A tryptophan lies among phenylalanines, flanked by polar and charged side chains, at the site where a 63-residue minibinder is modelled against its target, a nuclear transport factor 2 family protein from Gammaproteobacteria. All structures and binding effects here are computed, not measured, and may be mistaken.

The target sequence is: MRTLSYDLFTNLLKRFPCAFLLSLALIGSTSAQAQISSKDAVKTLEAFFSALSVEAYGNGDLEALVTDDFVIFEMGQRFTLPEFKAFLASANYADWHATDWVISNYTVTSDQSSAHIFYQNDGVFLFPDQDKPDALRQQTNLWLESALVVKDGDTLKLKFLQSENVSRIETAANRVD

The starting binder, which is the first lead, is: SEELAELNEFMAENVPEVRKADADGDDERIDELVAEFRERLAKLSESERRIAIASLIWRLSRR

In silico complex, binder last:
Amino acid sequence: MRTLSYDLFTNLLKRFPCAFLLSLALIGSTSAQAQISSKDAVKTLEAFFSALSVEAYGNGDLEALVTDDFVIFEMGQRFTLPEFKAFLASANYADWHATDWVISNYTVTSDQSSAHIFYQNDGVFLFPDQDKPDALRQQTNLWLESALVVKDGDTLKLKFLQSENVSRIETAANRVD
Amino acid sequence: SEELAELNEFMAENVPEVRKADADGDDERIDELVAEFRERLAKLSESERRIAIASLIWRLSRR
């Protein structure tokens, strides 16, 4: 019963499973793509708001940060990026003095190709009073928002943004002499 | 477009009238202004209509 052929055959069978399992591990490793990190998703979202700020808006950086089919829900309306820019123009956005957003309370859910972000946005805006052209108004906003970030080649881009306004408080702003 | 520009001018002139009518409880005046706003909206493309509605909401939210 114990022949040299049996022991040799048994040893080969024990070694074949290890080689097979190593091959599966290498195949699995080469097919796995990295999940989009929460840090990178949030960074993409923050870059969008930085490029939207009144200081940066005229630079035209927004187009590179969004997908070709980007949609924003704002003020109860669906907008493409050009339509959203037309709305900002109708609000005289070019005359605004400051736009500050603080984005916090992130919840990120992601896979290899997309990341969805729920978050809070606290905004402070400073713009001319339309009834008193030498005076300023301050608007303080709280939004609950969600955004979809997607992979586009080696970069991340915003595909969707939705804002729900929770509160909006507008007051006179002090002028410096 | 010319129609959107005309509507923006109409809103700038008539949003104060809407606020006054609301403060006075003058529902007939509000209905007249809404009807005229709707007529002007009907001349716009669907895209420009969405922009104009958001612009109106923005103007009305400024108190």
């Amino acid at each position: 019963m114990r022949t040299l052929s049996y022991d040799l055959f048994t040893n080969l069978l024990k070694r074949f499973p290890c080689a097979f399992l190593l091959s599966l591990a290498l195949i699995g490793s080469t097919s796995a793509q990295a999940q989009i990190s929460s840090k990178d998703a949030v960074k993409t979202l923050e870059a969008f708001f930085s490029a939207l700020s009144v200081e940066a808006y005229g630079n035209g950086d927004l187009e590179a940060l969004v997908t070709d089919d980007f949609v924003i829900f704002e003020m109860g309306q669906r907008f493409t990026l050009p339509e959203f820019k037309a709305f900002l123009a109708s609000a005289n956005y070019a005359d605004w003095h400051a736009t500050d957003w603080v984005i916090s309370n992130y919840t990120v859910t992601s896979d290899q190709s997309s990341a969805h972000i729920f978050y809070q946005n606290d905004g402070v805006f400073l713009f001319p009073d339309q009834d008193k052209p030498d005076a300023l108004r301050q608007q303080t906003n709280l939004w609950l928002e969600s955004a979809l970030v997607v992979k586009d080649g080696d970069t991340l881009k915003l595909k969707f943004l939705q804002s729900e306004n929770v509160s909006r408080i507008e007051t006179a702003a002090n002028r410096v002499d | 477009s010319e129609e959107l520009a005309e509507l923006n001018e109409f809103m700038a002139e008539n949003v104060p009238e809407v606020r006054k009518a609301d403060a006075d409880g003058d529902d007939e005046r509000i209905d007249e202004l809404v009807a005229e706003f709707r007529e002007r909206l009907a001349k716009l493309s669907e895209s420009e209509r969405r922009i104009a509605i958001a612009s109106l909401i923005w103007r009305l939210s400024r108190r």

Each mutant is made from the current lead and compared with it. Residues belong to the binder unless marked as the target's.

Does Ser47Arg/Ser61Glu/Arg62Asn affect binding? Ser47 hydrogen-bonds to target Glu83, Ser61 grazes target Arg168, and Arg62 rests on target Phe127 while forming a salt bridge with target Glu170. It seems to: predicted binding weakens greatly. No reliable pose emerges. Asparagine cannot supply the salt bridge, which may contribute.

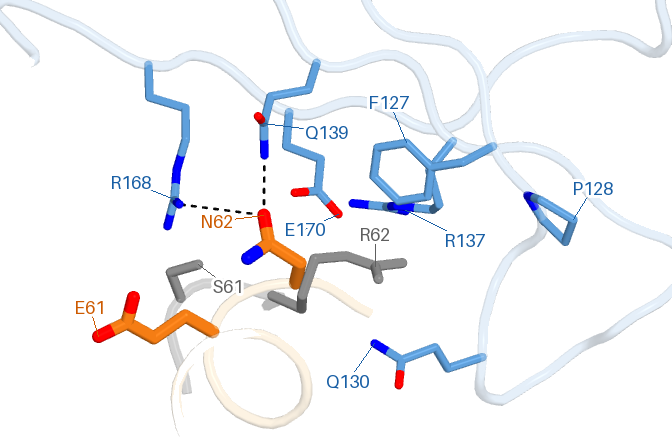
Arg62Asn/Ser61Glu near target Phe127, Arg168 and Glu170, with old side chains gray, new ones orange and target residues blue, as in all close-ups. The close-ups each come from a single predicted structure, whose polar contacts are dashed; the text follows the consensus of the predictions, so the two can differ.

Is the Arg19Tyr/Trp58Leu/Arg63Lys mutant a poorer binder than the current lead? Trp58, in the third helix, nestles against target Phe87, Ala91, Trp96, Phe127 and Gln139. Arg19 brushes target Gln130, and Arg63 brushes target Arg137 and Glu170. Yes, it is predicted to be far poorer. Its placement is uncertain, plausibly because leucine is too small to span this largely aromatic pocket.

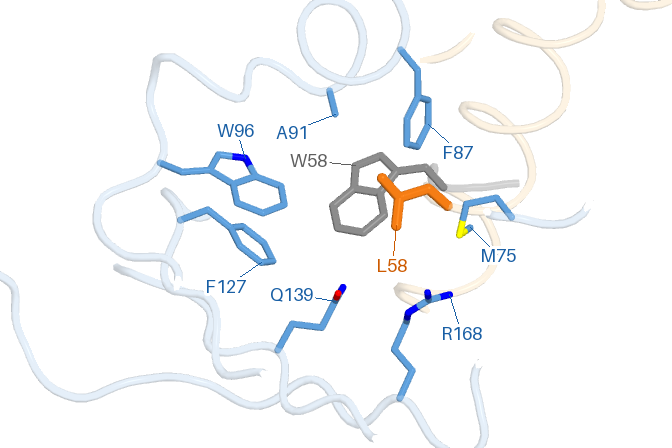
Trp58Leu among target Phe87, Trp96 and Phe127.

Does Met11Leu/Ser55Ala/Ile57Val improve or worsen binding? Met11 has no steady target contact, Ser55 hydrogen-bonds to target Ser90, and Ile57 lies against target Met75. It worsens predicted binding. Val57 keeps its contact, Ala55 only skims target Phe87 and Ser90, and Ile53 loses its packing on target Gln77, while Asn8 and Arg59 engage target Ser90. This mixed exchange identifies no culprit.

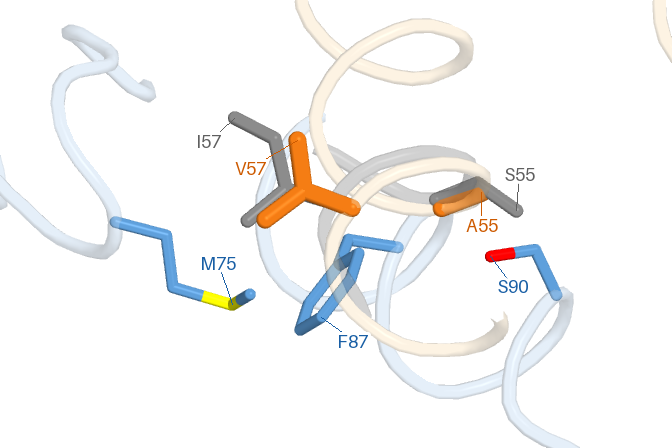
Ser55Ala/Ile57Val beside target Met75, Phe87 and Ser90.

Is binding worse or better with Ser47Asn/Arg50Thr/Ile57Met? Ser47 bonds to target Glu83 and Ile57 touches target Met75. Arg50 lies along target Gln77, hydrogen-bonds to the backbone of target Arg78 despite their like charges, and forms a salt bridge with Glu83. The prediction is much worse, with no dependable pose. Threonine lacks arginine's reach and charge, a likely cost.

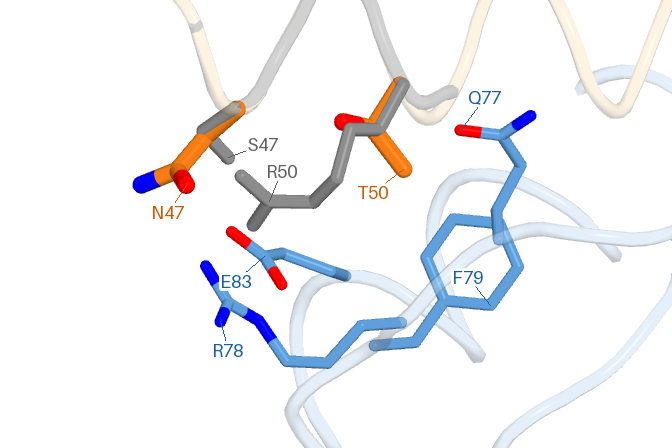
Arg50Thr/Ser47Asn, overlaid on the lead's pose, near target Gln77, Arg78 and Glu83.

Does Arg19Pro/Ala54Phe/Ser55Gly make a difference to binding? Arg19 grazes target Gln130, Ala54 sits against target Phe79 and Phe87, and Ser55 bonds to target Ser90. Apparently so: computed binding falls sharply. The complex is unresolved. A ring may not fit where a methyl sat, and proline and glycine can both destabilize helices.

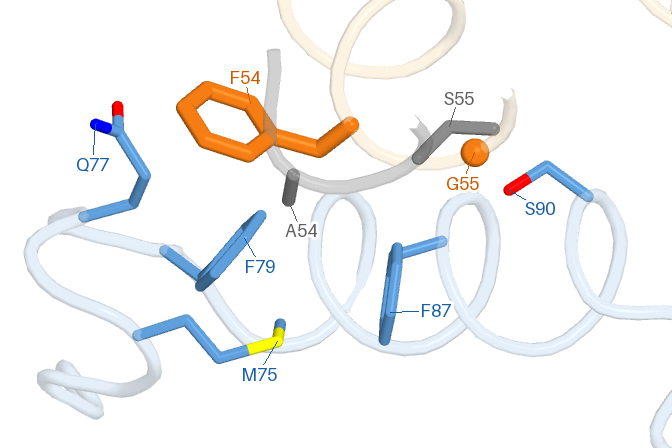
Ala54Phe/Ser55Gly beside target Phe79, Phe87 and Ser90.

Does Arg19Lys/Ile51Met/Arg59Ala give a poorer binder? Ile51 fits among target Phe79, Glu83, Ala86 and Phe87, while Arg19 and Arg59 lightly touch target Gln130 and Ser90, respectively. Yes, a far poorer one in the model. With no trustworthy pose, one can only suspect that flexible methionine fills the spot less well than branched isoleucine.

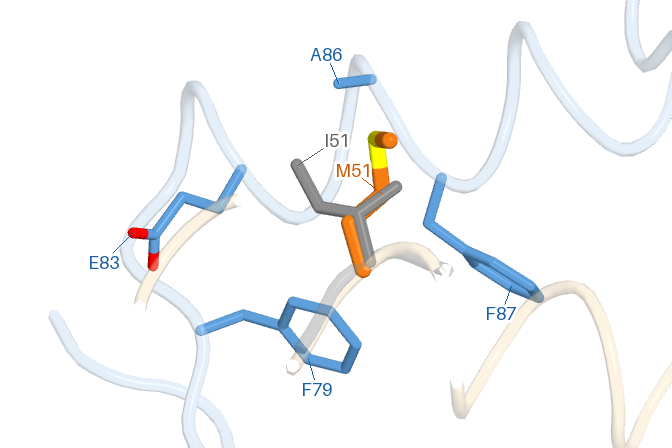
Ile51Met among target Phe79, Glu83, Ala86 and Phe87.

Does Ile30Val/Ser55Ala/Ile57Asn help or hurt binding? Ile30 has no steady target contact, Ser55 bonds to target Ser90, and Ile57 rests on target Met75. It is predicted to help, and this mutant becomes the current lead. Ala55 packs against target Phe87 and Ser90, while Asn8 hydrogen-bonds to that serine and Arg59 to its backbone. Asn57 only brushes Met75, and Ile53 and Trp58 lose some packing. The new bonds may compensate, but Ser55Ala also appeared in a weaker mutant, so it cannot claim the credit alone.

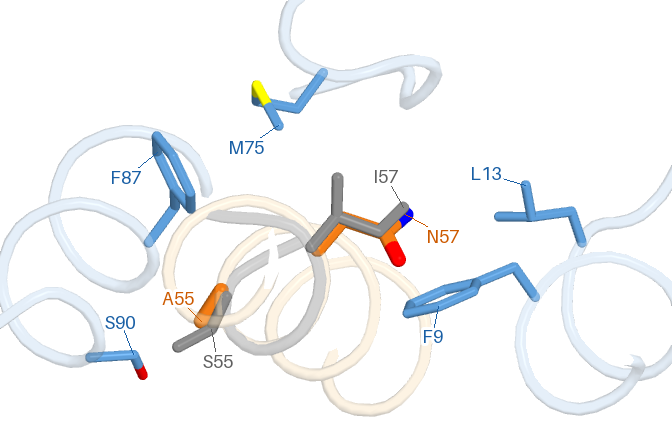
Ser55Ala/Ile57Asn near target Met75, Phe87 and Ser90, with the old binder overlaid on the new pose.

Is binding worse or better with Leu41Glu/Arg50Tyr/Leu60Tyr? Neither leucine steadily touches the target, whereas Arg50 engages target Gln77, Arg78 and Glu83. It is computed to be far worse, and no convincing pose appears. Tyrosine cannot replace the salt bridge, and Glu41 might disturb the binder's fold.

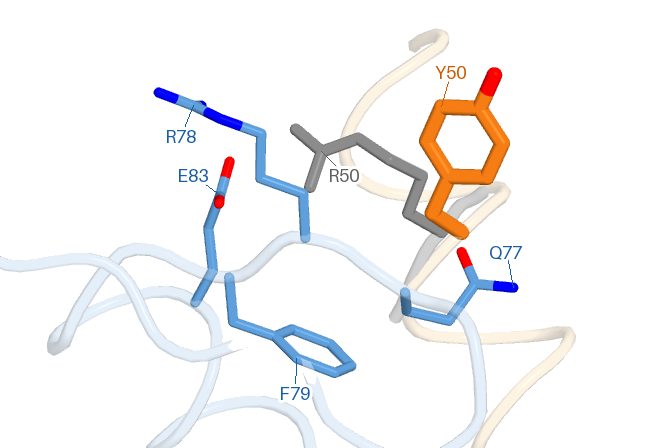
Arg50Tyr near target Gln77, Arg78 and Glu83.

Does Arg50Leu/Ala55Leu affect binding? Arg50 pairs with target Glu83, and Ala55 lies against target Phe87 and Ser90. It seems to: modelled binding is much weaker. The pose is unreliable. Leucine offers no polar group at position 50 and may crowd position 55.

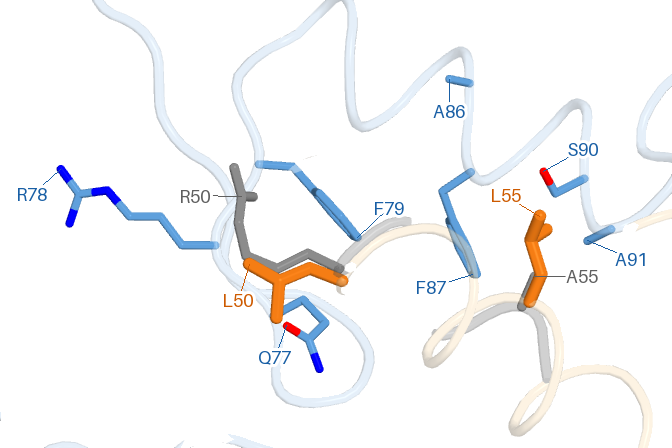
Arg50Leu/Ala55Leu, overlaid on the lead's pose, near target Gln77, Phe87 and Ser90.

Is the Asp31Asn/Leu41Tyr/Leu56Arg mutant poorer than the current lead? None of these positions steadily contacts the target. Yes, far poorer by prediction. The new residues make no steady contact either, yet Ala55 loses its packing on target Phe87 and Arg62 its salt bridge to target Glu170. The backbone of Arg63 trades target Arg137 for Glu170. Altered packing within the binder may be responsible.

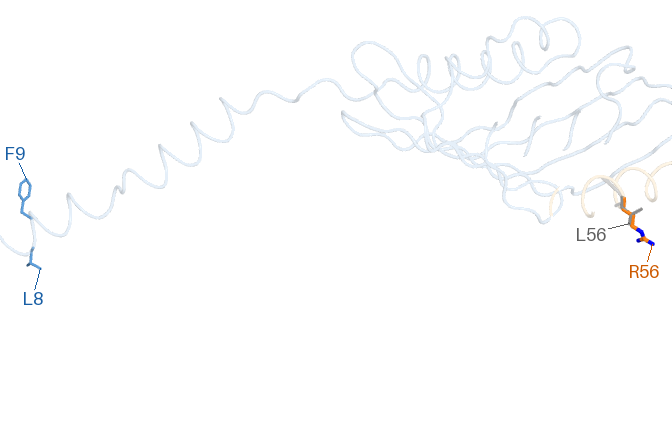
Leu56Arg with target Leu8 and Phe9.

Does Leu4Phe/Leu56Phe/Arg59Leu improve or worsen binding? Leu4 grazes target Ser90, Leu56 has no steady target contact, and Arg59 bonds to the backbone of Ser90. It improves predicted binding and gives the new lead. Phe4 still grazes Ser90, and Leu59 gives up the bond, skimming target Ser90, Ala91, Asn92 and Gln130. Trp58 now presses on target Met75 and Phe87, so the gain may come indirectly from a better-seated tryptophan.

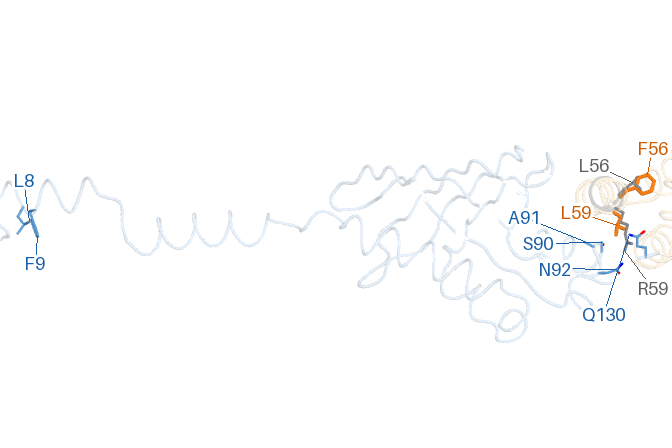
Arg59Leu/Leu56Phe with target Ser90, Ala91, Asn92 and Gln130.

Is binding worse or better with Arg50Gln/Ala54Glu? Arg50 engages target Gln77, Arg78 and Glu83, and Ala54 touches target Phe79 and Phe87. It is expected to be much worse. Both new residues hydrogen-bond to Gln77, but the salt bridge and backbone bond vanish, Ile51 leaves Phe79 and Trp58 leaves target Met75. The new bonds probably cannot repay those losses, or the cost of placing a charge against Phe87.

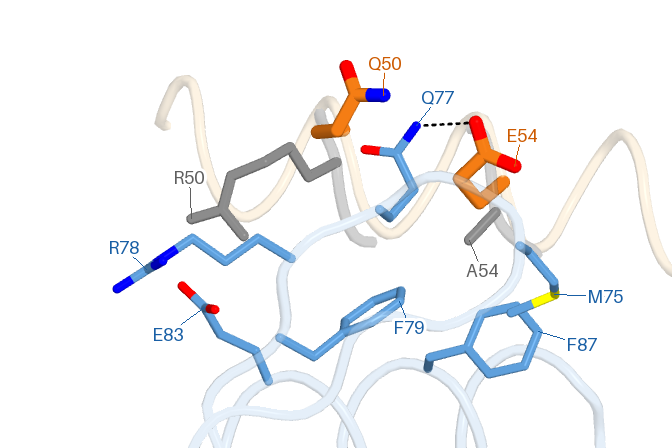
Ala54Glu/Arg50Gln near target Gln77, Phe79, Glu83 and Phe87.

Does Leu59Glu/Arg62Glu change binding? Leu59 lightly touches the target around Ala91. Arg62 lies against target Phe127, Gln130 and Glu170 and bonds to the backbone of target Pro128. It appears to: predicted binding drops steeply, leaving no credible pose. Glu62 cannot donate that bond and may repel Glu170.

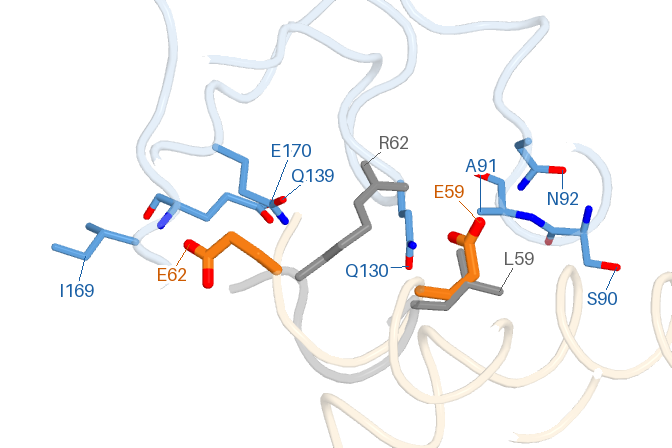
Arg62Glu/Leu59Glu, overlaid on the lead's pose, near target Asn92, Gln130 and Glu170.

Is the Phe10Trp/Ala12Asn mutant a poorer binder? Both positions lie in the first helix, without steady target contact. No, it is predicted to be better, and it becomes the current lead. Asn12 reaches target Asn92 with a hydrogen bond, a natural pairing of amides and a plausible source of the gain. Trp10 makes no steady contact but could help within the binder.

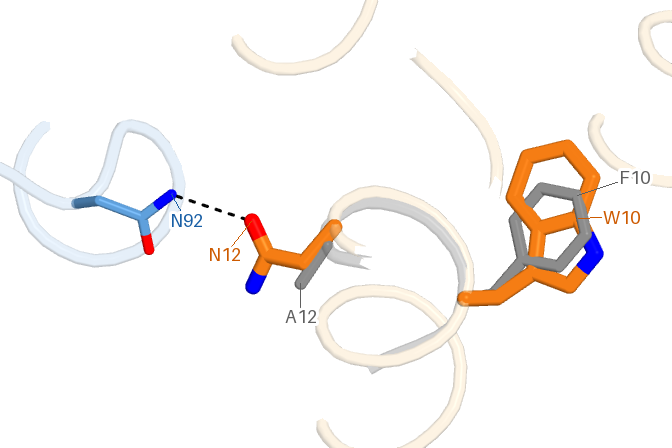
Ala12Asn/Phe10Trp with target Asn92.

Does Arg19Lys/Ser61Arg strengthen or weaken binding? In this lead, Arg19 hydrogen-bonds to target Gln130 and Ser61 to target Arg168. It weakens computed binding. Lys19 keeps its bond, but Arg61 sets a positive charge beside Arg168, and Ala54 loses target Phe79. Repulsion in place of a hydrogen bond is the likely reason.

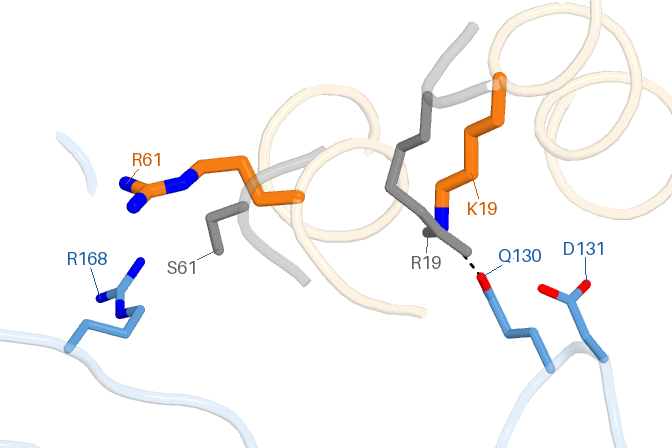
Arg19Lys/Ser61Arg near target Gln130, Asp131 and Arg168.

Is binding worse or better with Arg50Tyr/Ile53Val/Arg63Lys? Arg50 holds target Gln77, Arg78 and Glu83, Ile53 brushes Gln77, and the backbone of Arg63 bonds to target Arg137 and Glu170. It is far worse in the prediction. Tyr50 merely grazes Gln77, Val53 loses contact, and Ala54 slips off target Phe79. Lys63 gains salt bridges to target Asp129 and Asp131, but charge pairs at a flexible chain end probably cannot replace Arg50.

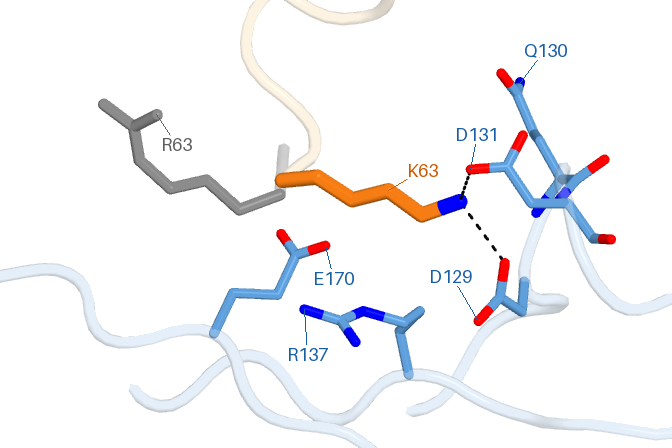
Arg63Lys near target Asp129, Asp131, Arg137 and Glu170.

Does Val15Thr/Arg50Leu/Ile51Pro affect binding? Val15 skims target Gln130, Arg50 pairs with target Glu83, and Ile51 fits among target Phe79, Glu83, Ala86 and Phe87. It seems to: modelled binding weakens greatly. Thr15 bonds to Gln130 and Pro51 keeps isoleucine's neighbors, but Leu50 only brushes target Gln77 and Phe79, and Ser47 also releases Glu83. Losing both polar links to that glutamate probably matters, and proline may strain the helix.

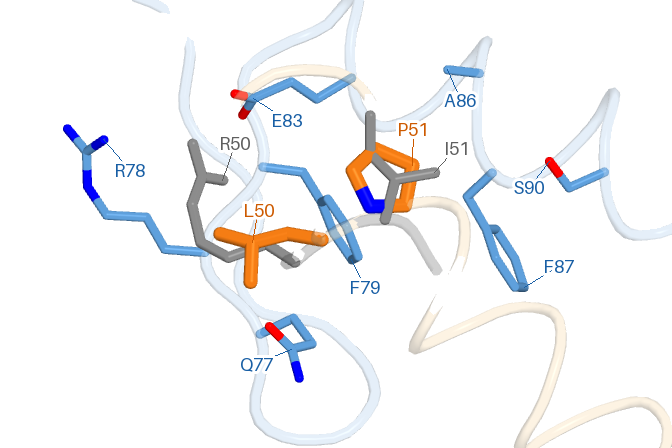
Ile51Pro/Arg50Leu near target Gln77, Phe79, Glu83 and Phe87.

Is the Ser47Asn/Ala54Met mutant poorer than the current lead? Ser47 bonds to target Glu83, and Ala54 sits against target Phe79 and Phe87. Yes, it is predicted to be much poorer. Asn47 keeps the bond and Met54 adds target Met75 and Gln77, but Ile51 loses Phe79, Trp58 loses target Phe127, and Arg19 loses its bond to target Gln130. The larger side chain may wedge the helix out of position.

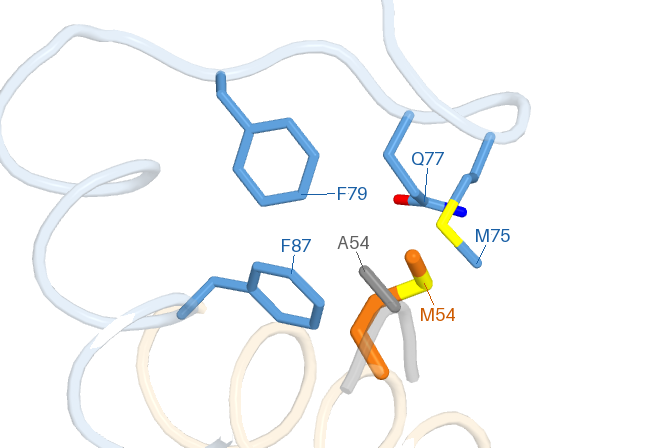
Ala54Met among target Met75, Gln77, Phe79 and Phe87.

The best design overall carries Leu4Phe/Phe10Trp/Ala12Asn/Ile30Val/Ser55Ala/Leu56Phe/Ile57Asn/Arg59Leu. It has a confidently modelled interface and is predicted to bind far better than the start.

Its sequence is: SEEFAELNEWMNENVPEVRKADADGDDERVDELVAEFRERLAKLSESERRIAIAAFNWLLSRR

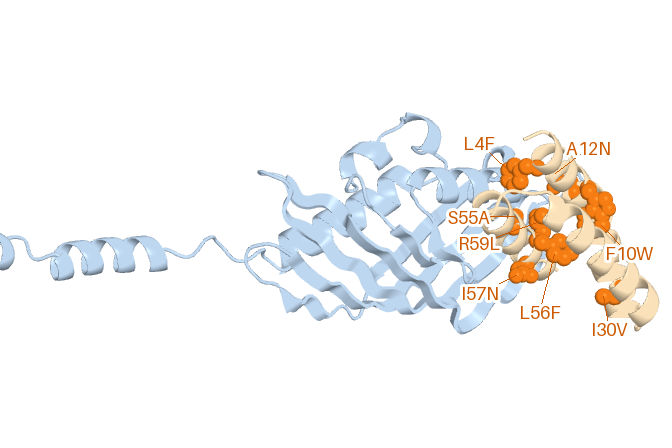
The whole final complex, with the target pale blue, the binder pale orange and side chains that differ from the start as orange spheres.

Since edits always came in groups, preferences at single positions remain inferences. The predictions favor a closely fitted third helix: branched Ile51 and small Ala54 against target Phe79 and Phe87, a small residue at 55 beside target Ser90, and the broad ring of Trp58 among target Met75, Phe87, Ala91, Trp96 and Phe127. Arginines flank this core, Arg50 pairing with target Glu83 and Arg62 with target Glu170, and every mutant replacing either is predicted to bind far worse. Around the rim, the models favor hydrogen bonds from Asn8, Asn12, Arg19, Ser47 and Ser61 to target Ser90, Asn92, Gln130, Glu83 and Arg168, respectively. They argue against bulk or charge at 54, a smaller side chain at 58, positive charge at 61, negative charge at 62, and extra rim contacts bought at the expense of the core or its flanking arginines.